Designing a minibinder against the thioredoxin domain of zebrafish tmx3a

A tryptophan, with its broad, flat indole ring, sat in a loop just ahead of a short stretch of helical residues on our target, the thioredoxin domain of the protein disulfide-isomerase tmx3a from Danio rerio. Facing it was a helical minibinder of 72 residues. The structures were all models, so every effect on binding described here is a prediction and not a measurement.

The target sequence: YVEGLDDKFTEFRQNELWLVEFYAPWCAYCHTFEPVWTEVGAELKSLGSPVNVGKIDTTAHTSIATEFNIRGYPTIKLFKGDLSFDYKGPRTKDGIIEFTNRVSG

The starting binder: SEEEKIERVAERVVEMLREHPGQRPPAEEGFRYIRRNFKDEELIKRAIRRSYMRLGVSKEKAGKAVKYFMAQ

In silico complex, binder last:
Amino acid sequence: YVEGLDDKFTEFRQNELWLVEFYAPWCAYCHTFEPVWTEVGAELKSLGSPVNVGKIDTTAHTSIATEFNIRGYPTIKLFKGDLSFDYKGPRTKDGIIEFTNRVSG
Amino acid sequence: SEEEKIERVAERVVEMLREHPGQRPPAEEGFRYIRRNFKDEELIKRAIRRSYMRLGVSKEKAGKAVKYFMAQ
């Protein structure tokens, strides 16, 4: 339930909700975080959430890191049309889902 | 020995990364440090892999980090 994203992410329709992990292959925390992100995708789907879940490798898509000012990894953002919201809480399933439901609702 | 040197180098790299594990400059400094300590490509790969595994990264995912750095 986690979609791999590319440079076309900037062309997403404005009436869609996207929860996105920005990651890099050199990032150790990104690798240990991967199971948690998988669980987030599965749980949001299980809850019937309208929020789409994705991840993007910014080393393969460097323009994305610049556009969204990605300075550390992993970075988690919720996109609500043209607006973006940074998740700055604990990198846990429950924290991310609570944030997502609160901001998207 | 080679293994002893790999362990010492990996330990130092882990110190560099532990405080800022999601930031690119410390990761790049760790790779440059490995490159200063080894000339042999296989020893460089082993040192990268060992560094990431000491940070809790699985062997498979550590291989992804190795591929990234060796392509630089």

That tryptophan was the target's Trp26, and the binder surrounded it with Arg24, Ala27, Tyr52, Tyr68 and Phe69. Nearby, the binder's Leu55 and Val57 covered the target's Ala28. A script chose the mutations, applying each set to the best design so far, which I call the baseline. Mutated residues always belong to the binder.

We began with methionine in place of Lys64, which left predicted binding about the same. The lysine in helix 4 had only grazed the target's Pro25 and His31, while methionine settled against His31. That added contact brought no evident benefit, and Lys64 stayed.

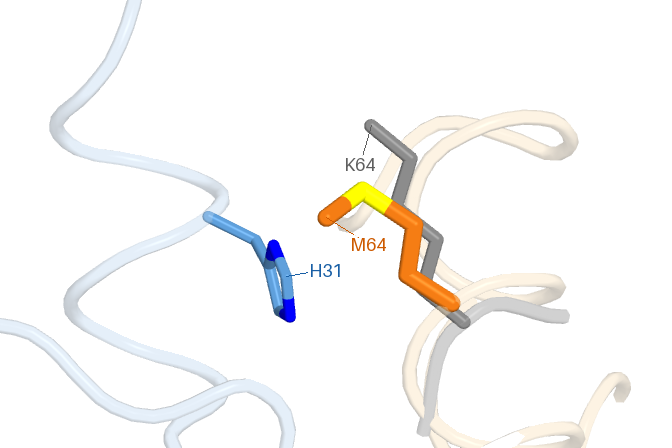
Methionine in place of Lys64 beside the target's His31, with the old side chain gray, the new one orange and target residues blue. In every panel, a dashed line is a polar contact in that particular model; the text follows the consensus of the predictions, so the two can differ.

Glutamate in place of Tyr52, with methionine in place of Leu55, was predicted to diminish binding greatly. In helix 3, Tyr52 had hydrogen-bonded to the backbone of the target's Trp26 and leaned on Trp26 and Ala28, while Leu55 also touched Ala28. The variant could not be placed reliably and was dropped. A carboxylate probably suited this nonpolar patch poorly, though methionine may have shared the blame.

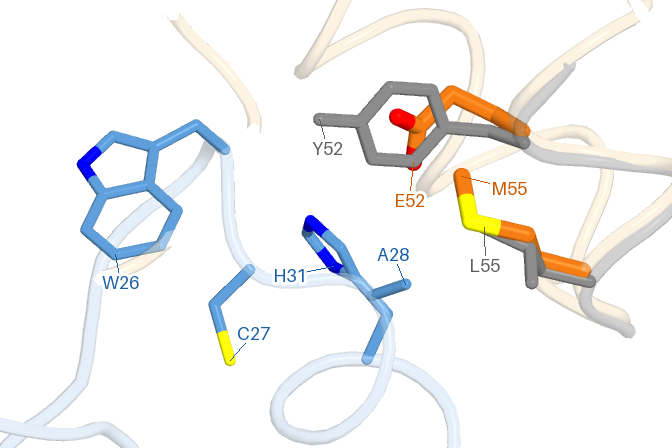
Glutamate in place of Tyr52 and methionine in place of Leu55, overlaid on the baseline pose near target Trp26, Cys27, Ala28 and His31.

Isoleucine in place of Leu17 was predicted to bind far better, and became the baseline. Neither side chain, in helix 1, made lasting contact with the target, so the contacts did not explain the gain. Perhaps the different branching adjusted the binder's own packing.

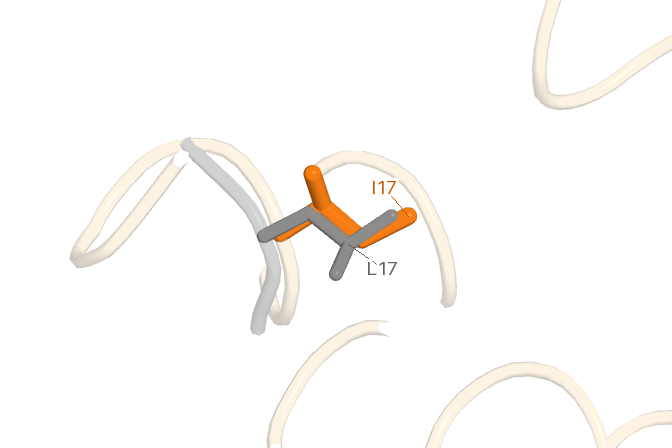
Isoleucine in place of Leu17, with no target residue near enough to draw.

The next variant had asparagine in place of Pro21, aspartate in place of Tyr52 and alanine in place of Val57. Its predicted effect was strongly negative. Loop residue Pro21 had rested on the target's Tyr29, and Val57 on Ala28 and His31. No dependable complex emerged, plausibly because nonpolar surface had been stripped from several places at once, including the ring of Tyr52. The baseline stood.

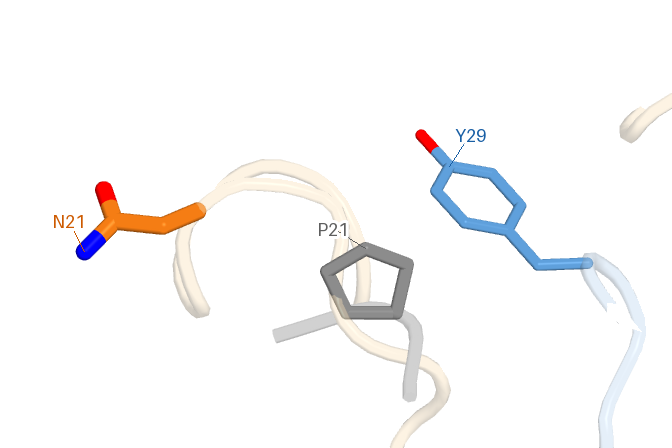
Asparagine in place of Pro21, overlaid on the baseline pose beside target Tyr29.

Tryptophan in place of Tyr68 made little difference to predicted binding. Like the tyrosine, it lay against the target's Pro25, Trp26 and Thr59, and it added a hydrogen bond to Thr59. Either aromatic ring apparently served this part of helix 4, and the mutation was not adopted here.

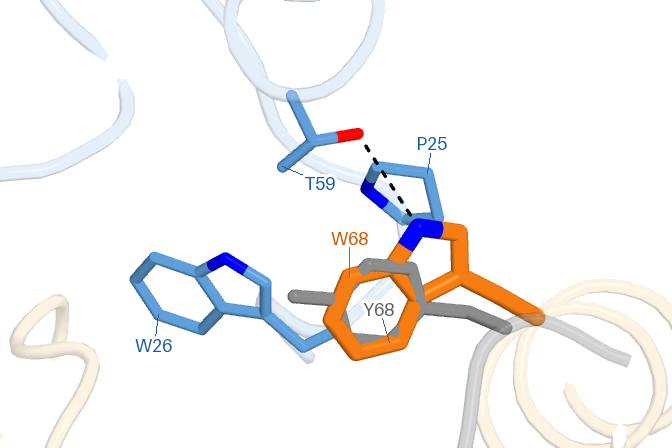
Tryptophan in place of Tyr68 with target Pro25, Trp26 and Thr59.

With leucine in place of Arg24 and glycine in place of Tyr68, the design was expected to be a much weaker binder. Both original side chains had flanked the target's Trp26, and without them the models found no convincing arrangement. Glycine offers no side chain and tends to loosen helices, making it a likely culprit, but it was not tested alone. Both mutations were discarded.

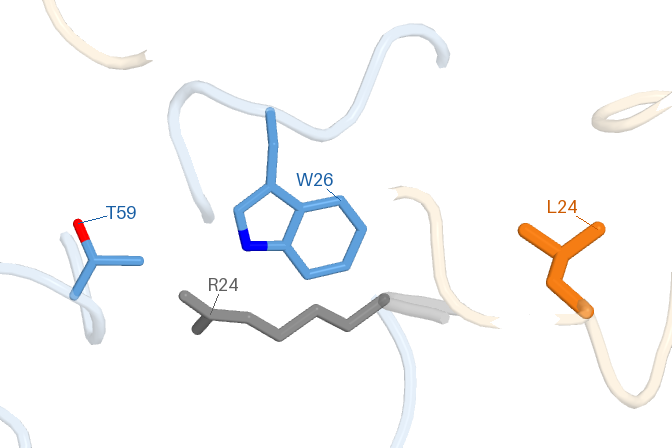
Leucine in place of Arg24, overlaid on the baseline pose near target Trp26 and Thr59.

Then came arginine in place of Lys59, valine in place of Ala65 and tryptophan in place of Tyr68, together predicted to boost binding. The binder's residue 59 stayed clear of the target. Ala65 had merely brushed the target's Pro25, whereas valine reached His31, and Trp68 again hydrogen-bonded to Thr59. Since tryptophan alone had been neutral, the gain presumably needed one or both of its companions. All three entered the baseline.

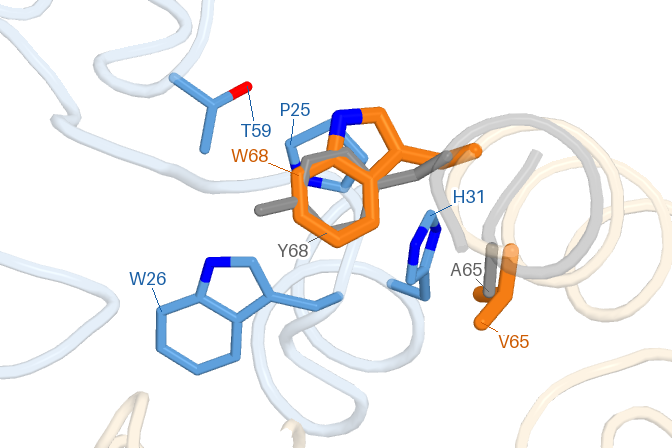
Tryptophan in place of Tyr68 and valine in place of Ala65, with target Pro25, Trp26, His31 and Thr59.

Histidine in place of Gly56 and tyrosine in place of Val65 gave a far poorer predicted binder, which was set aside. Gly56 had sat in a loop, just within reach of the target's Thr32, and Val65 had fitted against His31. The binding mode became uncertain, perhaps because one or both rings crowded spaces suited to small residues.

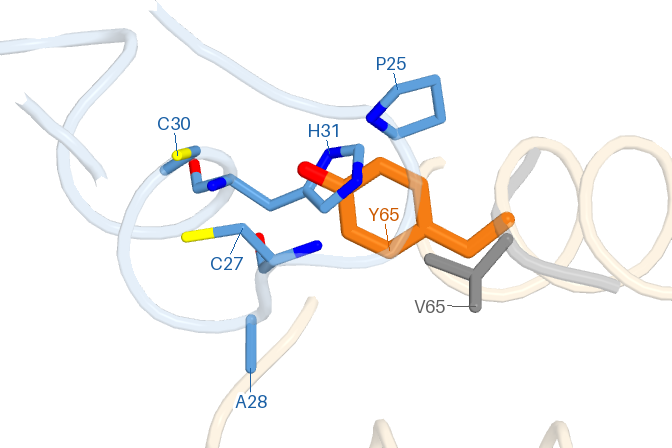
Tyrosine in place of Val65, overlaid on the baseline pose near target Pro25, Cys27, Ala28, Cys30 and His31.

For glutamate in place of Lys61, the predicted effect was negative. The lysine, in helix 4, had lain against the target's His31 and formed a salt bridge with Glu34. Glutamate kept touching His31 and hydrogen-bonded to it, and the binder's Gln23 gained a bond to the backbone of target Arg71. These apparently could not make up for the lost charge pairing, so Lys61 remained.

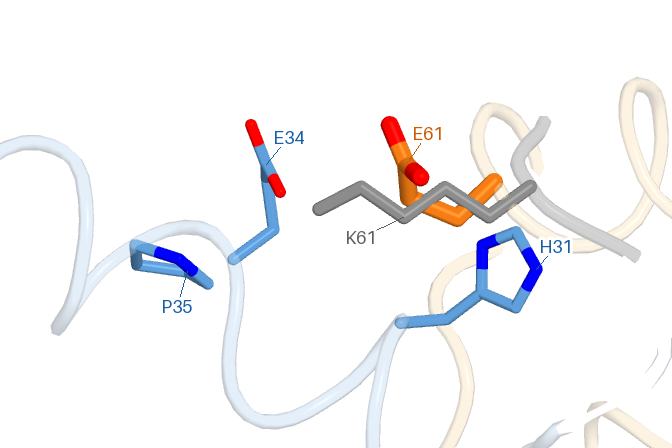
Glutamate in place of Lys61 with target His31, Glu34 and Pro35.

Methionine in place of Trp68 was predicted to bind much worse. The indole had covered the target's Pro25, Trp26 and Thr59, and the methionine variant had no trustworthy placement. Because tyrosine had served about as well as tryptophan, the position seemed to need a broad aromatic face and not just a hydrophobic chain. Trp68 was retained.

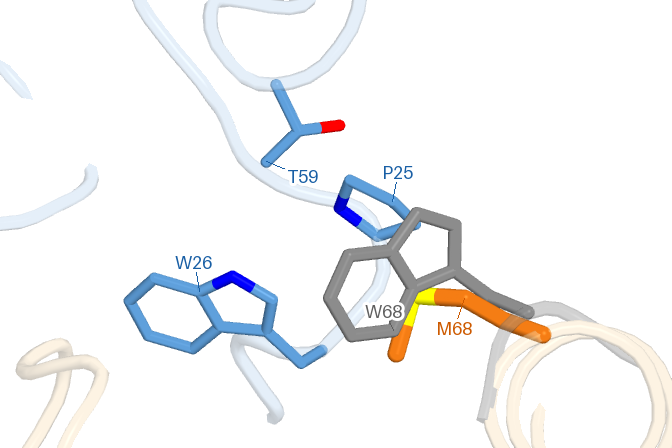
Methionine in place of Trp68 with target Pro25, Trp26 and Thr59.

Arginine in place of Pro21 was expected to make a weaker binder. It preserved the contact with the target's Tyr29 and added a hydrogen bond, but brought a positive charge close to the target's Arg91. Repulsion, or the loss of proline's rigidity in the loop, may have outweighed the new bond. The proline stayed.

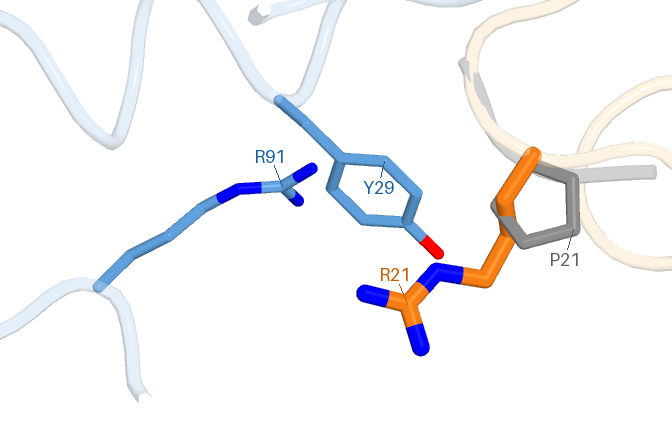
Arginine in place of Pro21 with target Tyr29 and Arg91.

Glutamine in place of Gly22, lysine in place of Ala27 and histidine in place of Leu55 were predicted to diminish binding sharply. Gly22 had joined the target's Tyr73 through a hydrogen bond between their backbones, while Ala27 and Leu55 had met Trp26 and Ala28, respectively. More polar or bulkier side chains may have disrupted any of these close fits. The complex was no longer well defined, and the variant was dropped.

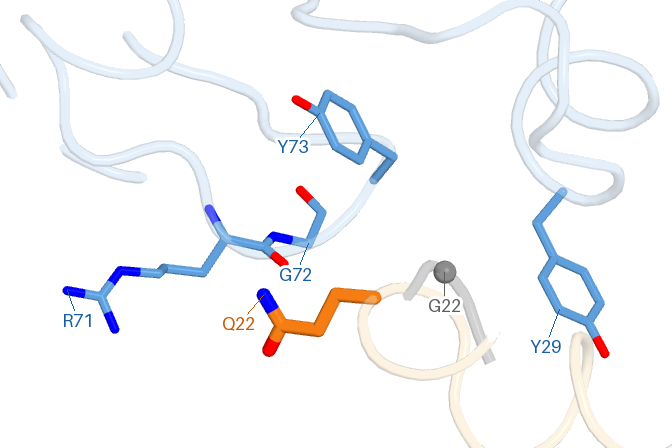
Glutamine in place of Gly22, overlaid on the baseline pose near target Tyr29, Arg71, Gly72 and Tyr73.

Another variant combined aspartate in place of Gln23, tyrosine in place of Arg24 and tyrosine in place of Lys61. It was a much poorer predicted binder and was not kept. Residues 23 and 24 lost touch with the target's Trp26 and only skimmed the region around Arg71. Tyr61 gave up the Glu34 salt bridge, hydrogen-bonding instead to the backbone of the target's Pro25 and Cys27. The binder shifted, losing the contacts of Leu55 and Val65 and the hydrogen bond from Trp68. The new bonds seemed to come at the expense of the wider fit.

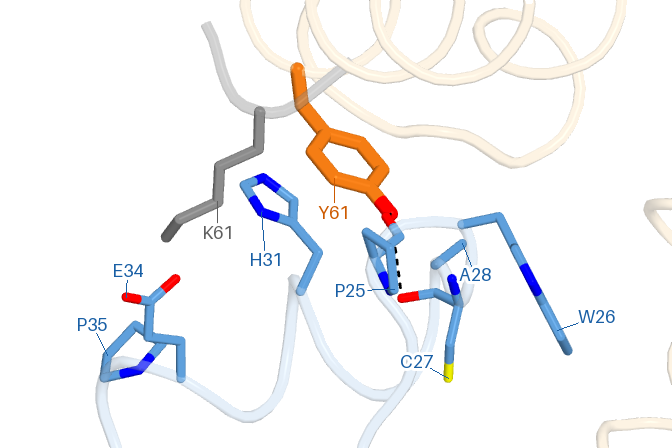
Tyrosine in place of Lys61 with target Pro25, Trp26, Cys27, Ala28, His31, Glu34 and Pro35.

Leucine in place of Phe69 was predicted to bind worse. The phenyl ring in helix 4 had reached the target's Trp26, but leucine made no lasting contact, and the neighboring Trp68 lost its bond to Thr59. Leucine was probably too short for the job, and Phe69 stayed.

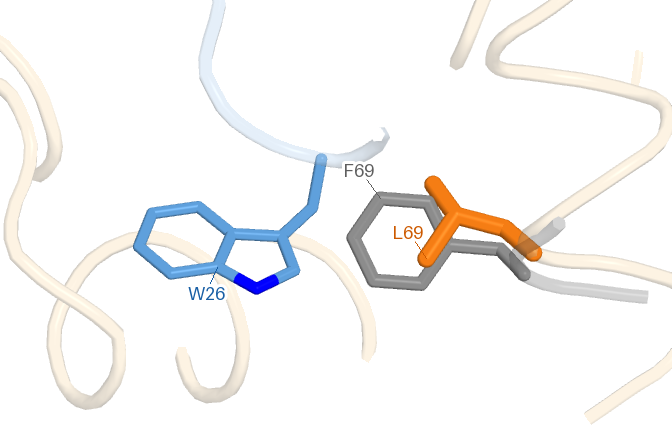
Leucine in place of Phe69 beside target Trp26.

Alanine in place of Gly22, isoleucine in place of Tyr52 and phenylalanine in place of Val65 had a strongly negative predicted effect. No reliable complex was found, and the baseline held. Isoleucine could not supply tyrosine's hydrogen bond to the target's Trp26, and the other mutations added bulk near Tyr73 and His31. Any of these could have been responsible.

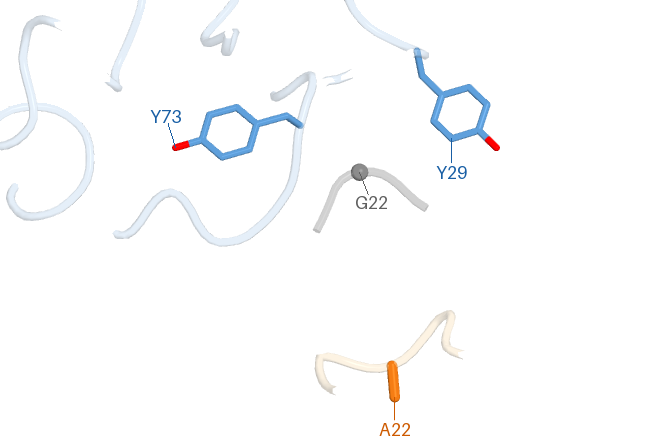
Alanine in place of Gly22, overlaid on the baseline pose near target Tyr29 and Tyr73.

With glutamine in place of His20 and arginine in place of Gln23, the design was expected to be a stronger binder, and it became the baseline. Loop residue 20 made no steady contact before or after. Gln23 had lightly touched the target's Trp26, Arg71 and Gly72, whereas arginine lay against Arg71 despite their like charges. Arginines can stack their flat ends, which may have helped, but the two mutations were never separated. The gain came even though Trp68 lost its hydrogen bond to Thr59.

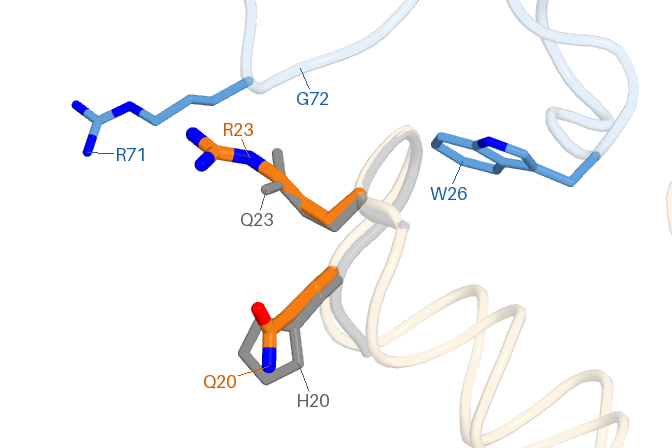
Arginine in place of Gln23 and glutamine in place of His20, with target Trp26, Arg71 and Gly72.

Tyrosine in place of Arg18, tyrosine in place of Gly22 and glutamate in place of Tyr52 were predicted to bind far worse. Arg18, in helix 1, had only grazed the target's Tyr29, but the other two had made backbone hydrogen bonds with Tyr73 and Trp26. Disturbing those anchors plausibly explained why no credible complex formed, and the variant was discarded.

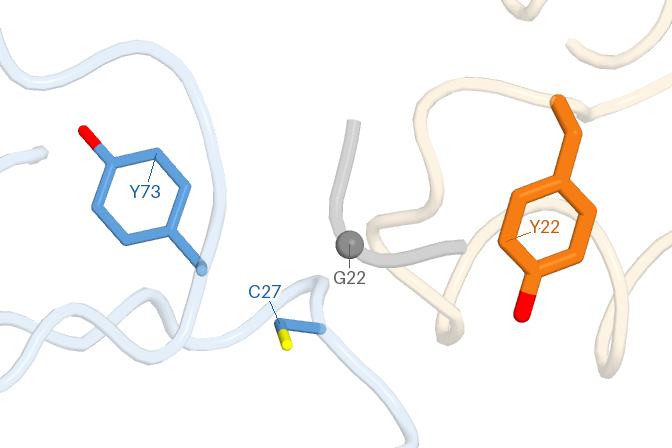
Tyrosine in place of Gly22, overlaid on the baseline pose near target Cys27 and Tyr73.

The best design overall therefore carried Ile17, Gln20, Arg23, Arg59, Val65 and Trp68. It had a confidently modeled interface and was predicted to bind far better than the start.

Its sequence: SEEEKIERVAERVVEMIREQPGRRPPAEEGFRYIRRNFKDEELIKRAIRRSYMRLGVSREKAGKVVKWFMAQ

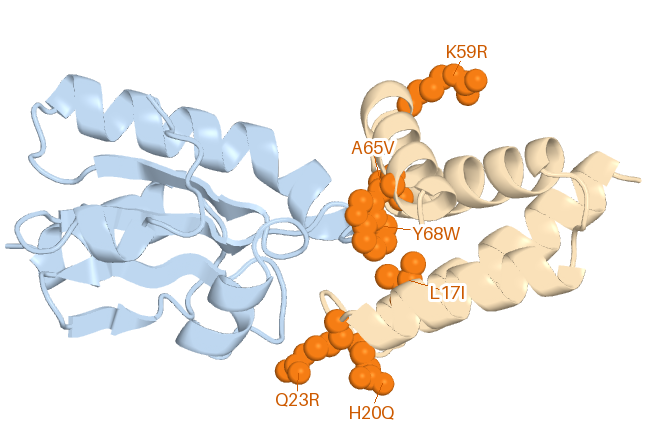
The whole final complex, with the target pale blue, the binder pale orange and side chains that differ from the start as orange spheres.

So what did this target want? The predictions favored enclosing its Trp26, with tyrosine or tryptophan at binder position 68 and phenylalanine at 69, supported by Arg24, Ala27 and Tyr52. They favored compact nonpolar residues around the target's Ala28 and His31, namely Leu55, Val57 and Val65, and a positive Lys61 opposite Glu34. In the binder's loop, they favored Pro21 against Tyr29, Gly22 against the backbone of Tyr73, and Arg23 beside Arg71, introduced with Gln20. Away from the interface, they strongly favored isoleucine at 17.

They argued against aliphatic replacements at 68 or 69, a negative charge at 61 and arginine at 21. Every variant that replaced Gly22 or Tyr52, or put a ring at 65, also fared badly, though always alongside other mutations. Throughout, keeping the close nonpolar fit and the salt bridge appeared to matter more to predicted binding than adding a hydrogen bond.